# Fitting an antibody to a PucR helix-turn-helix domain

Charged side chains are comfortable in water, so a binder that covers them must offer something in return. The PucR C-terminal helix-turn-helix domain-containing protein from Chloroflexota posed this problem at a site where acids and bases lay among hydrophobic groups and exposed backbone. Every structure and effect described here came from a structure prediction model and its rating of the interface, not from measurement.

Target sequence: MSAHGASATATRRKRSNSPAACRPRRRCSSATSAYIRLILNLSDREMLAQFCQTTLGTLLDYDQRQNADLIKTLEAFFNCHGNLSQTAEQLIVHRNTLLYRMNRINEIASIDLDRPETRLALHLALTIRRLLSLS

Starting antibody Fv: VH: EVQLVESGGGLVQPGGSLRLSCAASGYTLNPFAINWVRQAPGKGLEWMGWINTYSGEPIYADSVKGRFTFSLDTSKSTAYLQMNSLRAEDTAVYYCARKDHIKGLDYWGQGTLVTVSS VL: DIQMTQSPSSLSASVGDRVTITCKASQNIYDFLAWYQQKPGKAPKALIYSASNLQSGVPYRFSGSGSGTDFTLTISSLQPEDFATYYCQQSMSIPKTFGQGTKVEIK

Modelled complex:
Amino acid sequence: MSAHGASATATRRKRSNSPAACRPRRRCSSATSAYIRLILNLSDREMLAQFCQTTLGTLLDYDQRQNADLIKTLEAFFNCHGNLSQTAEQLIVHRNTLLYRMNRINEIASIDLDRPETRLALHLALTIRRLLSLS
Amino acid sequence: EVQLVESGGGLVQPGGSLRLSCAASGYTLNPFAINWVRQAPGKGLEWMGWINTYSGEPIYADSVKGRFTFSLDTSKSTAYLQMNSLRAEDTAVYYCARKDHIKGLDYWGQGTLVTVSS
Amino acid sequence: DIQMTQSPSSLSASVGDRVTITCKASQNIYDFLAWYQQKPGKAPKALIYSASNLQSGVPYRFSGSGSGTDFTLTISSLQPEDFATYYCQQSMSIPKTFGQGTKVEIK
């Protein structure tokens, strides 16, 4: 897995605002909510739950059986826009631990997180799962 | 019982095409990805790629990318391997194997032989 | 690509012997390592997943160990049905490469 850390700091490296910069988005953004609301209007709850189960089910089962944090790791990964250094910082783990978990995610789910369509499906599934648990 | 059965192997001329089937039974296909592995006569195992059984997304090894296509018919619990532009070095026994998310490639088919010769 | 190198390429052993097969990865693969057994004319059979976990139905004389780059499959007391070729496979990175195999033969 390769990530280009765009270092906003790159740069003049002097005023990085302590780059714990990948804060979780506090709001379910208006754009995210609108787009999810459209999906919910076009699909019944059972279909959305099935999408979440088929997309995330292997990871959820692994986390439960192995007492692991793959789902939490994947959520942090998307919160940090795919930046591995920021993801490791947010999770408070060493880089090797994060790399292990990211490779385990790919292996468990038979996916390649470097593919954009895969990232979209997982991110959407996590978002829908959160919405379904609130209803 | 979990069972995978490959079929469609045979003799083919160089440049030809062949489609292999991998029929799965005894379990629900999703979420177990189907991997394809081949073994040339007297040689070791070569991983060719997989197809994700939920998304239908294939991943290919470089050696077969562009010439081979994985596909899936979930209603028939069957994965397919379409082979085009076959070469003598594609002569091998072709296996399909199920990927369990914890135990890896836990069940394999018996294999089907593809022979590419003039 | 991650290369997997098995040692030895072949060995001769007697029933009852302790057999050790090693597998070396060209880079760190953590515990993303599986072992398979293949008898002549047959499909591979899974033995070990995640470097050290025994597959269901596999006799306890088989064990796996290692992490990182160096891995070992051990058969504590070789039985007649264990004469076969053994393969390791890494599952960390695409392509999911196999080792070249280790043939275990009757002495």

Numbering runs sequentially along each chain. Binder residues carry VH or VL, and unprefixed residues belong to the target. Each design was made from, and compared with, the best so far, called the incumbent.

## Aromatic and charged contacts across the site

The first design assessed was VH W50V/H101Y with VL F32K, and it was predicted to underperform the incumbent badly. VH Trp50 had rested against Ser110 and Ile111, VH His101 had hydrogen-bonded to Asp61, and VL Phe32 had covered Tyr100, Asn103, Arg104 and Glu107. The mutant could not be placed reliably, so lost packing was only a plausible explanation.

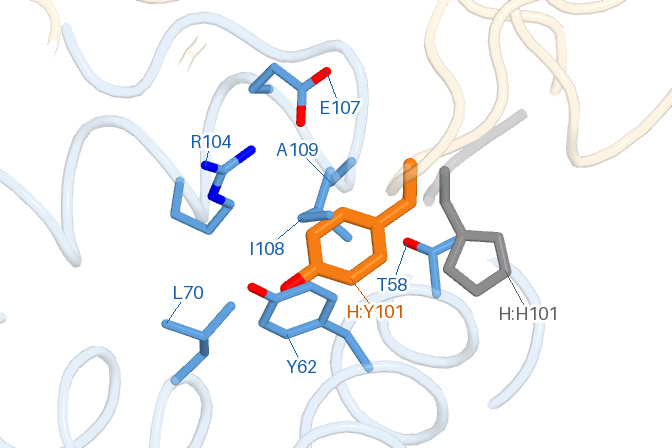
VH H101Y is overlaid on the earlier pose near Thr58, Tyr62 and Ile108, with the old side chain gray, the new one orange and target residues blue. These views use one predicted model apiece and draw its polar contacts as dashes; the discussion ignores those that don't recur across predictions.

The computed binding outcome for VH E57Y/K99I with VL Y30I was a large loss. VH Glu57 had formed a salt bridge with Arg115, as had VH Lys99 with Glu107, while VL Tyr30 had touched Tyr100. No dependable pose emerged, perhaps because neutral replacements could not preserve those ion pairs.

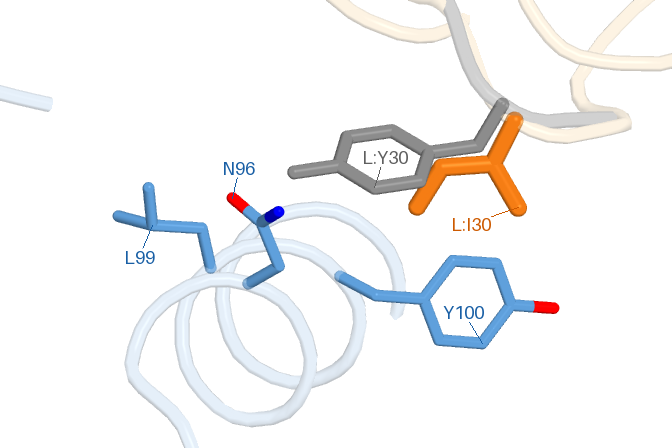
VL Y30I is overlaid on the earlier pose beside Asn96, Leu99 and Tyr100.

Honestly, the mutant combining VH N52H with VL Y30R/S91G looked like a long step backward in the prediction. VH His52 kept the asparagine's hydrogen bond to the Ala109 backbone but lost that to Ser110. VL Arg30 still met Tyr100, and the VL Gly91 backbone bonded to Arg104. However, VL Asp31 lost its hydrogen bond to Tyr100 and its salt bridge with Arg104, which may have outweighed the new contacts.

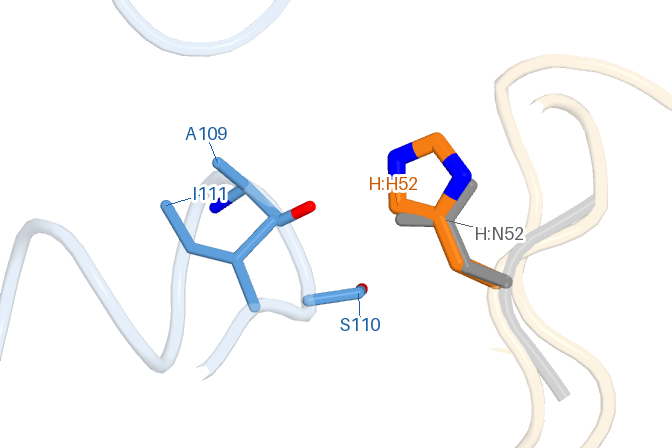
VH N52H is shown with Ala109, Ser110 and Ile111.

VH Y54R with VL D31N/M92R was predicted to be strongly unfavorable for binding. Previously, VH Tyr54 had contacted Thr54, VL Met92 had contacted Asn103, and VL Asp31 had paired with Arg104. A more positive surface facing Arg104 could have been costly, but the new pose was too uncertain to tell.

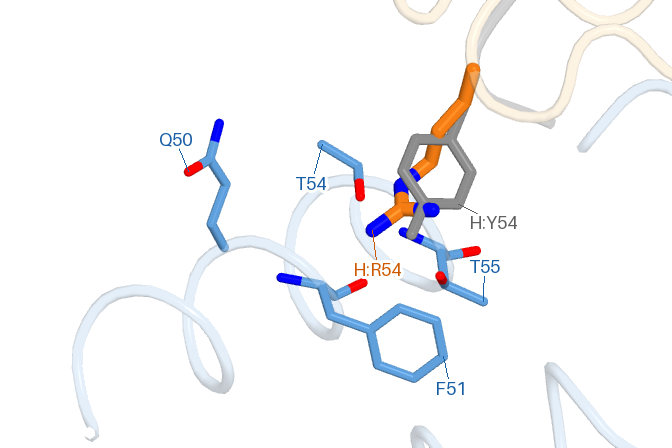
VH Y54R is overlaid on the earlier pose near Phe51, Thr54 and Thr55.

## The light chain, from Tyr100 to Asp112

Where VH K103R and VL Y30F/F32M were made, predicted affinity climbed, and this design became the incumbent. VL Phe30 kept Tyr100 and also reached Asn96. VL Met32 stayed against Tyr100, Arg104 and Glu107 but gave up Asn103. Neither lysine nor arginine at VH 103 made steady contact. Flexible methionine may have fitted among the long target side chains better than a rigid ring, although no mutation was tested alone.

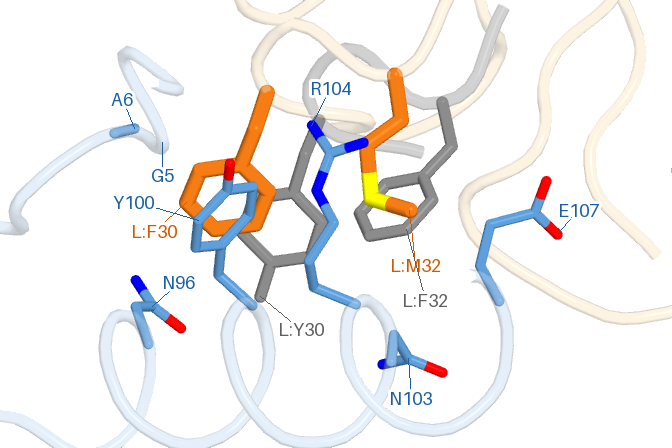
VL Y30F/F32M is shown with Asn96, Tyr100, Asn103, Arg104 and Glu107.

VL I94K was assessed next, and the binder outperformed the incumbent in the model. The isoleucine had lacked a steady partner, whereas the lysine formed a salt bridge with Asp112. VL Asp31 also regained packing against Tyr100. A long, positive side chain apparently suited this loop acid, and the mutation was carried forward.

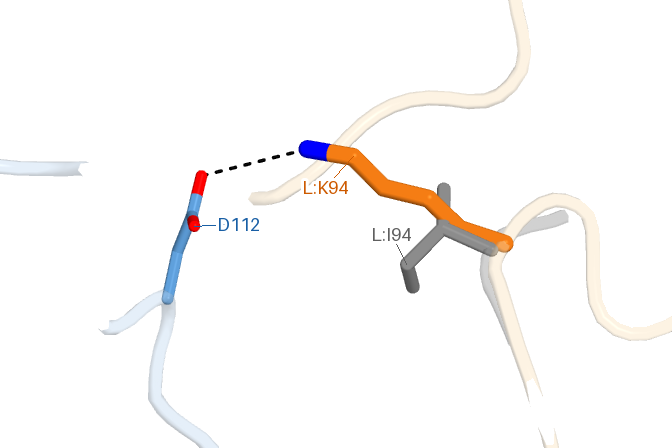
VL I94K is shown with Asp112.

## Around Tyr62 and Glu107

Against the incumbent, the predicted outcome for VH S55L/P58I/H101G was a wash. VH Leu55 reached Ala121, which serine had not, and VH Ile58 retained proline's backbone hydrogen bond to Arg115. VH Gly101 surrendered histidine's contacts with Thr58 and Asp61 and only grazed Ile108. Gains and losses may have cancelled, and the incumbent stayed.

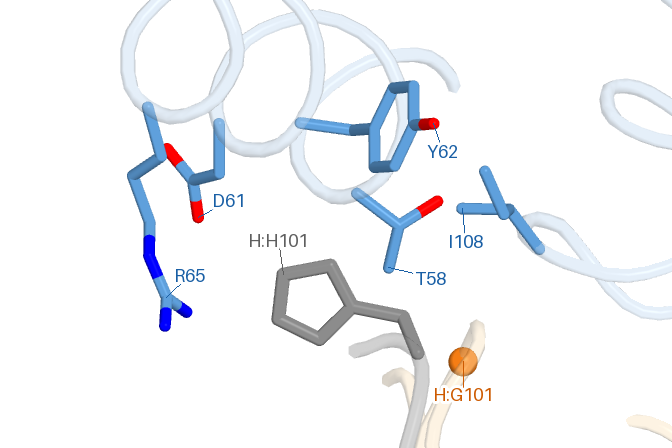
VH H101G is shown with Thr58, Asp61, Tyr62 and Ile108.

The VH I102D mutant honestly looked no better or worse in the model, and was set aside. Isoleucine had lain against Tyr62 and Arg65, while aspartate hydrogen-bonded to Tyr62 and paired with Arg104. Neighboring VH His101 lost its Thr58 packing and its bond to Asp61, possibly offsetting the benefit.

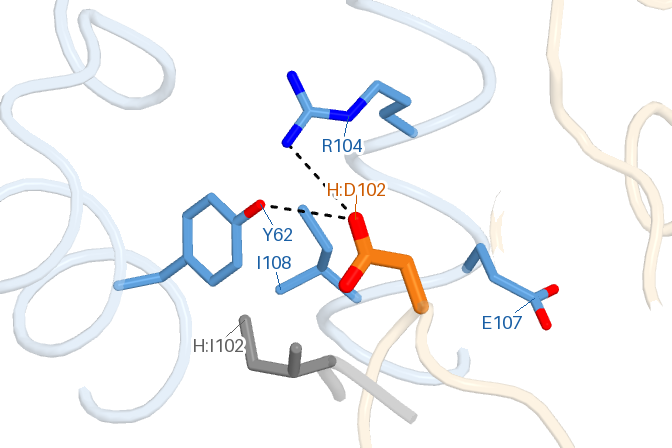
VH I102D is shown near Tyr62, Arg104 and Ile108, with the old binder overlaid on the new pose.

VL S91V was neutral for predicted binding and was not kept. Valine sat against Glu107 as serine had. Elsewhere, VL Phe30 gained Leu99 while VH Trp50 lost Glu107. Extra nonpolar bulk beside this acid seemed to offer little.

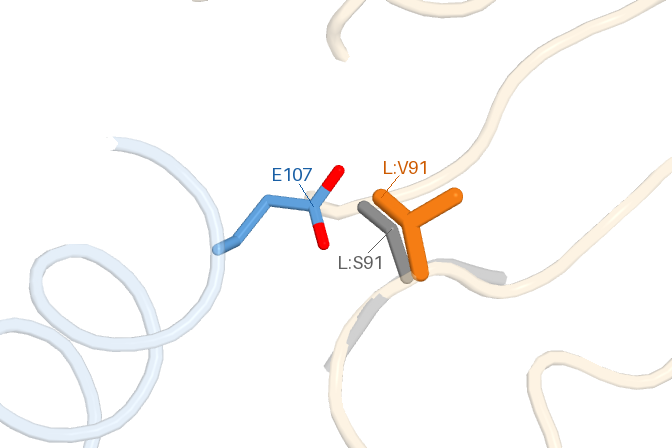
VL S91V is shown with Glu107.

With VH W50Y/K99R/H101V in place, modelled affinity fell sharply. VH Tyr50 still touched Ser110, but VH Val101 could not supply histidine's hydrogen bond to Asp61. VH Arg99 paired with Glu107 yet approached the like charge of Arg104. The salt bridges from VL Lys94 to Asp112 and VL Lys96 to Glu107 also vanished. Even substitutions that preserved charge or aromaticity may have disturbed the wider network.

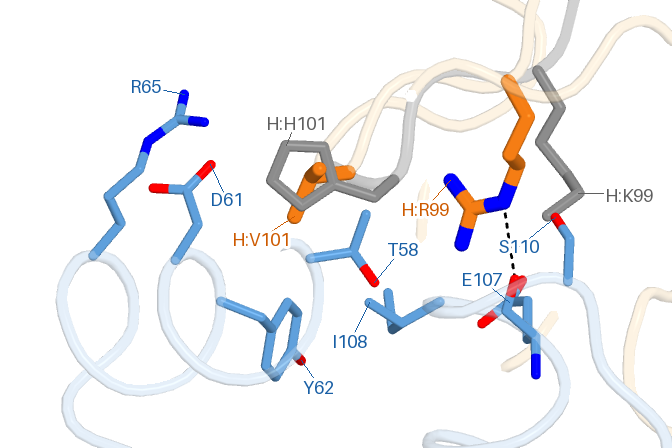
VH K99R/H101V is shown with Thr58, Asp61, Tyr62, Glu107 and Ser110.

## The heavy-chain rim and the charged center

When VH N30T/S55L/I102D was assessed, the binder was predicted to outperform the incumbent, and replaced it. VH Thr30 and VH Leu55 met Thr54 and Ala121 respectively, from positions that had lacked steady contacts. VH Asp102 kept Tyr62, added Ile108 and turned the Arg65 contact into a salt bridge. Because VH I102D alone had been neutral, the gain probably needed the added rim packing, though the individual shares remained unresolved.

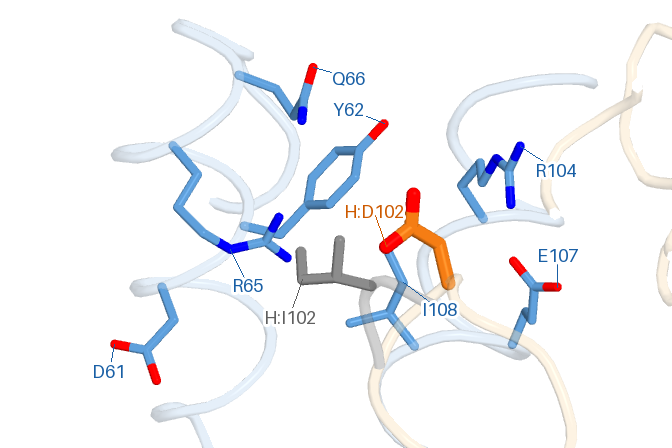
VH I102D is shown with Tyr62, Arg65, Arg104 and Ile108.

The computed result for VL S91R was a draw, leaving the incumbent in place. Arginine exchanged serine's hydrogen bond to Glu107 for a salt bridge. Meanwhile, VH Thr30, VH Pro31 and VH Leu55 lost their rim contacts, which may have absorbed any advantage.

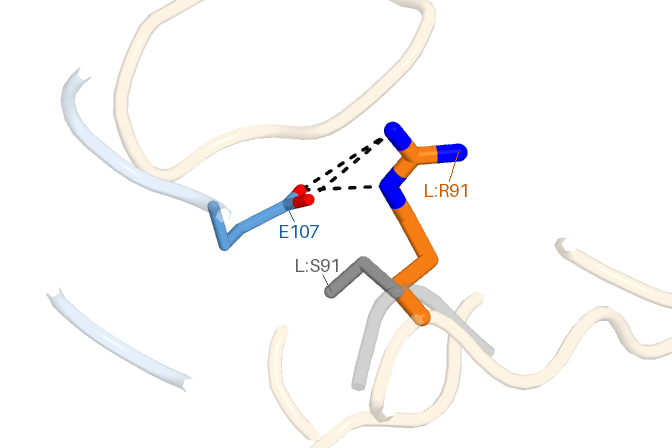
VL S91R is shown with Glu107.

Frankly, VH K99E with VL F30V/S50E looked like a major step backward in the prediction. VH Glu99 faced Glu107 with a like charge where lysine had formed a salt bridge. VL Val30 kept Tyr100 but lost Leu99, and VL Lys94 parted from Asp112. VL Glu50 converted serine's hydrogen bond with Arg104 into an ion pair, apparently too little compensation.

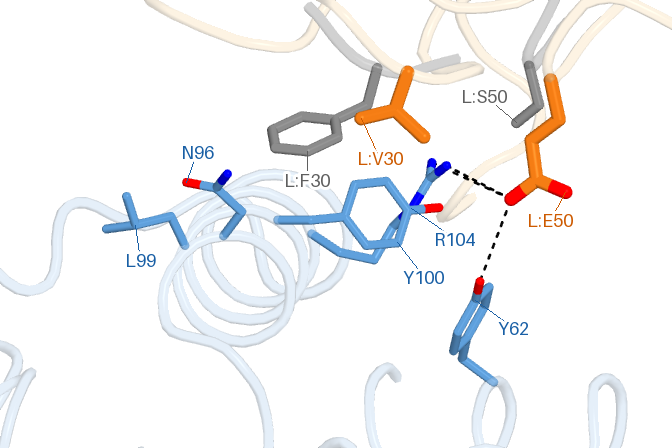
VL F30V/S50E is shown with Leu99, Tyr100 and Arg104.

VH L55Y/E57D with VL S91V was unfavorable for modelled binding. VH Tyr55 traded Ala121 packing for a hydrogen bond to Thr55. The shorter VH Asp57 kept the Arg115 salt bridge but lost packing there and the bond to Thr118. VL Val91 gave up serine's hydrogen bond to Glu107. Its earlier neutrality pointed toward the VH mutations, although the background had since changed.

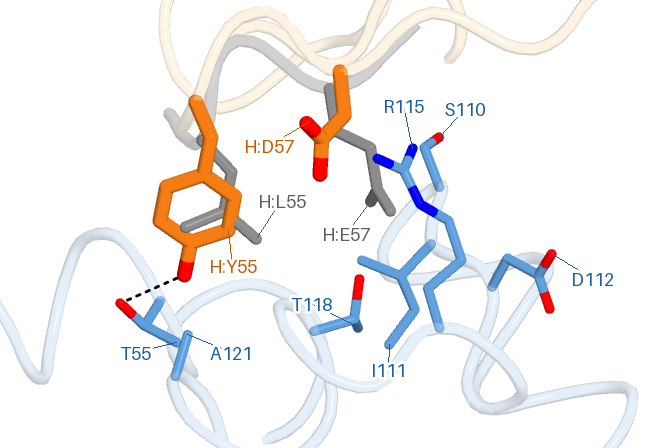
VH L55Y/E57D is shown with Thr55, Arg115, Thr118 and Ala121.

Where VH I59V/R103I and VL D31L were introduced, expected affinity slipped. VH 59 remained marginal to the interface, and VH Ile103 removed a positive charge near Arg65. VL Leu31, however, only brushed Tyr100 and could not pair with Arg104, while VH Asp102 switched from Arg65 to Arg104. Losing the polar contacts of VL Asp31, along with some rim packing, plausibly explained the decline.

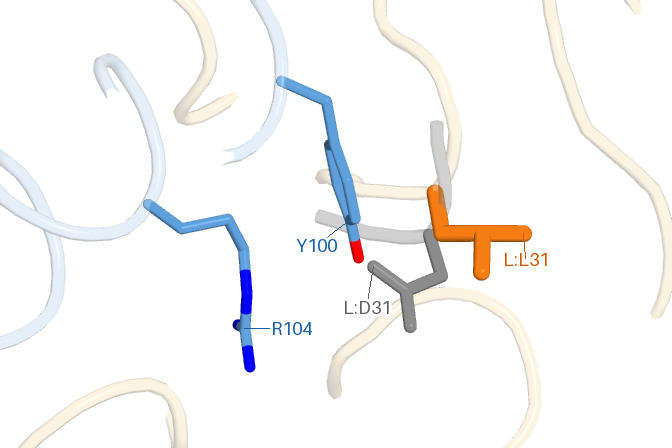
VL D31L is shown with Tyr100 and Arg104.

## The whole interface

The best design overall combined VH N30T/S55L/I102D/K103R with VL Y30F/F32M/I94K. Its interface was confidently modelled, and its predicted binding was far better than that of the starting antibody.

Final sequence: VH: EVQLVESGGGLVQPGGSLRLSCAASGYTLTPFAINWVRQAPGKGLEWMGWINTYLGEPIYADSVKGRFTFSLDTSKSTAYLQMNSLRAEDTAVYYCARKDHDRGLDYWGQGTLVTVSS VL: DIQMTQSPSSLSASVGDRVTITCKASQNIFDMLAWYQQKPGKAPKALIYSASNLQSGVPYRFSGSGSGTDFTLTISSLQPEDFATYYCQQSMSKPKTFGQGTKVEIK

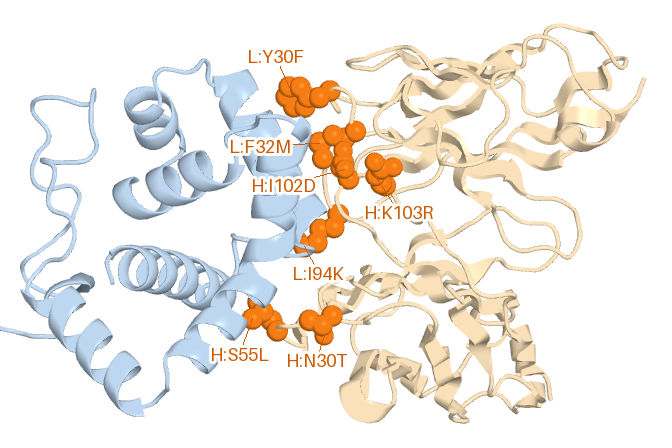
The final complex is shown with the target pale blue, the binder pale orange and side chains that differ from the start as orange spheres.

The predictions favored matching charges locally: lysines at VL 94 for Asp112 and VH 99 for Glu107, aspartate at VL 31 for Arg104 and Tyr100, and glutamate at VH 57 for Arg115 and Thr118. Of these, only the VL 94 lysine was tested in isolation. Around them, the favored design placed VH Trp50 and VH Asn52 against Ser110, hydrophobic VL Phe30 and VL Met32 against Tyr100, and VH Thr30, VH Tyr54 and VH Leu55 along the rim at Thr54, Thr55 and Ala121.

VL 91 tolerated serine, valine or arginine, and VH 102 accepted isoleucine or aspartate, so an extra salt bridge did not guarantee a predicted gain. The predictions disfavored combinations that replaced VH Trp50 or VH Lys99, shortened or neutralized VH Glu57, or separated VL Asp31 from its partners. They favored reaching unused target surface while keeping those anchors in place.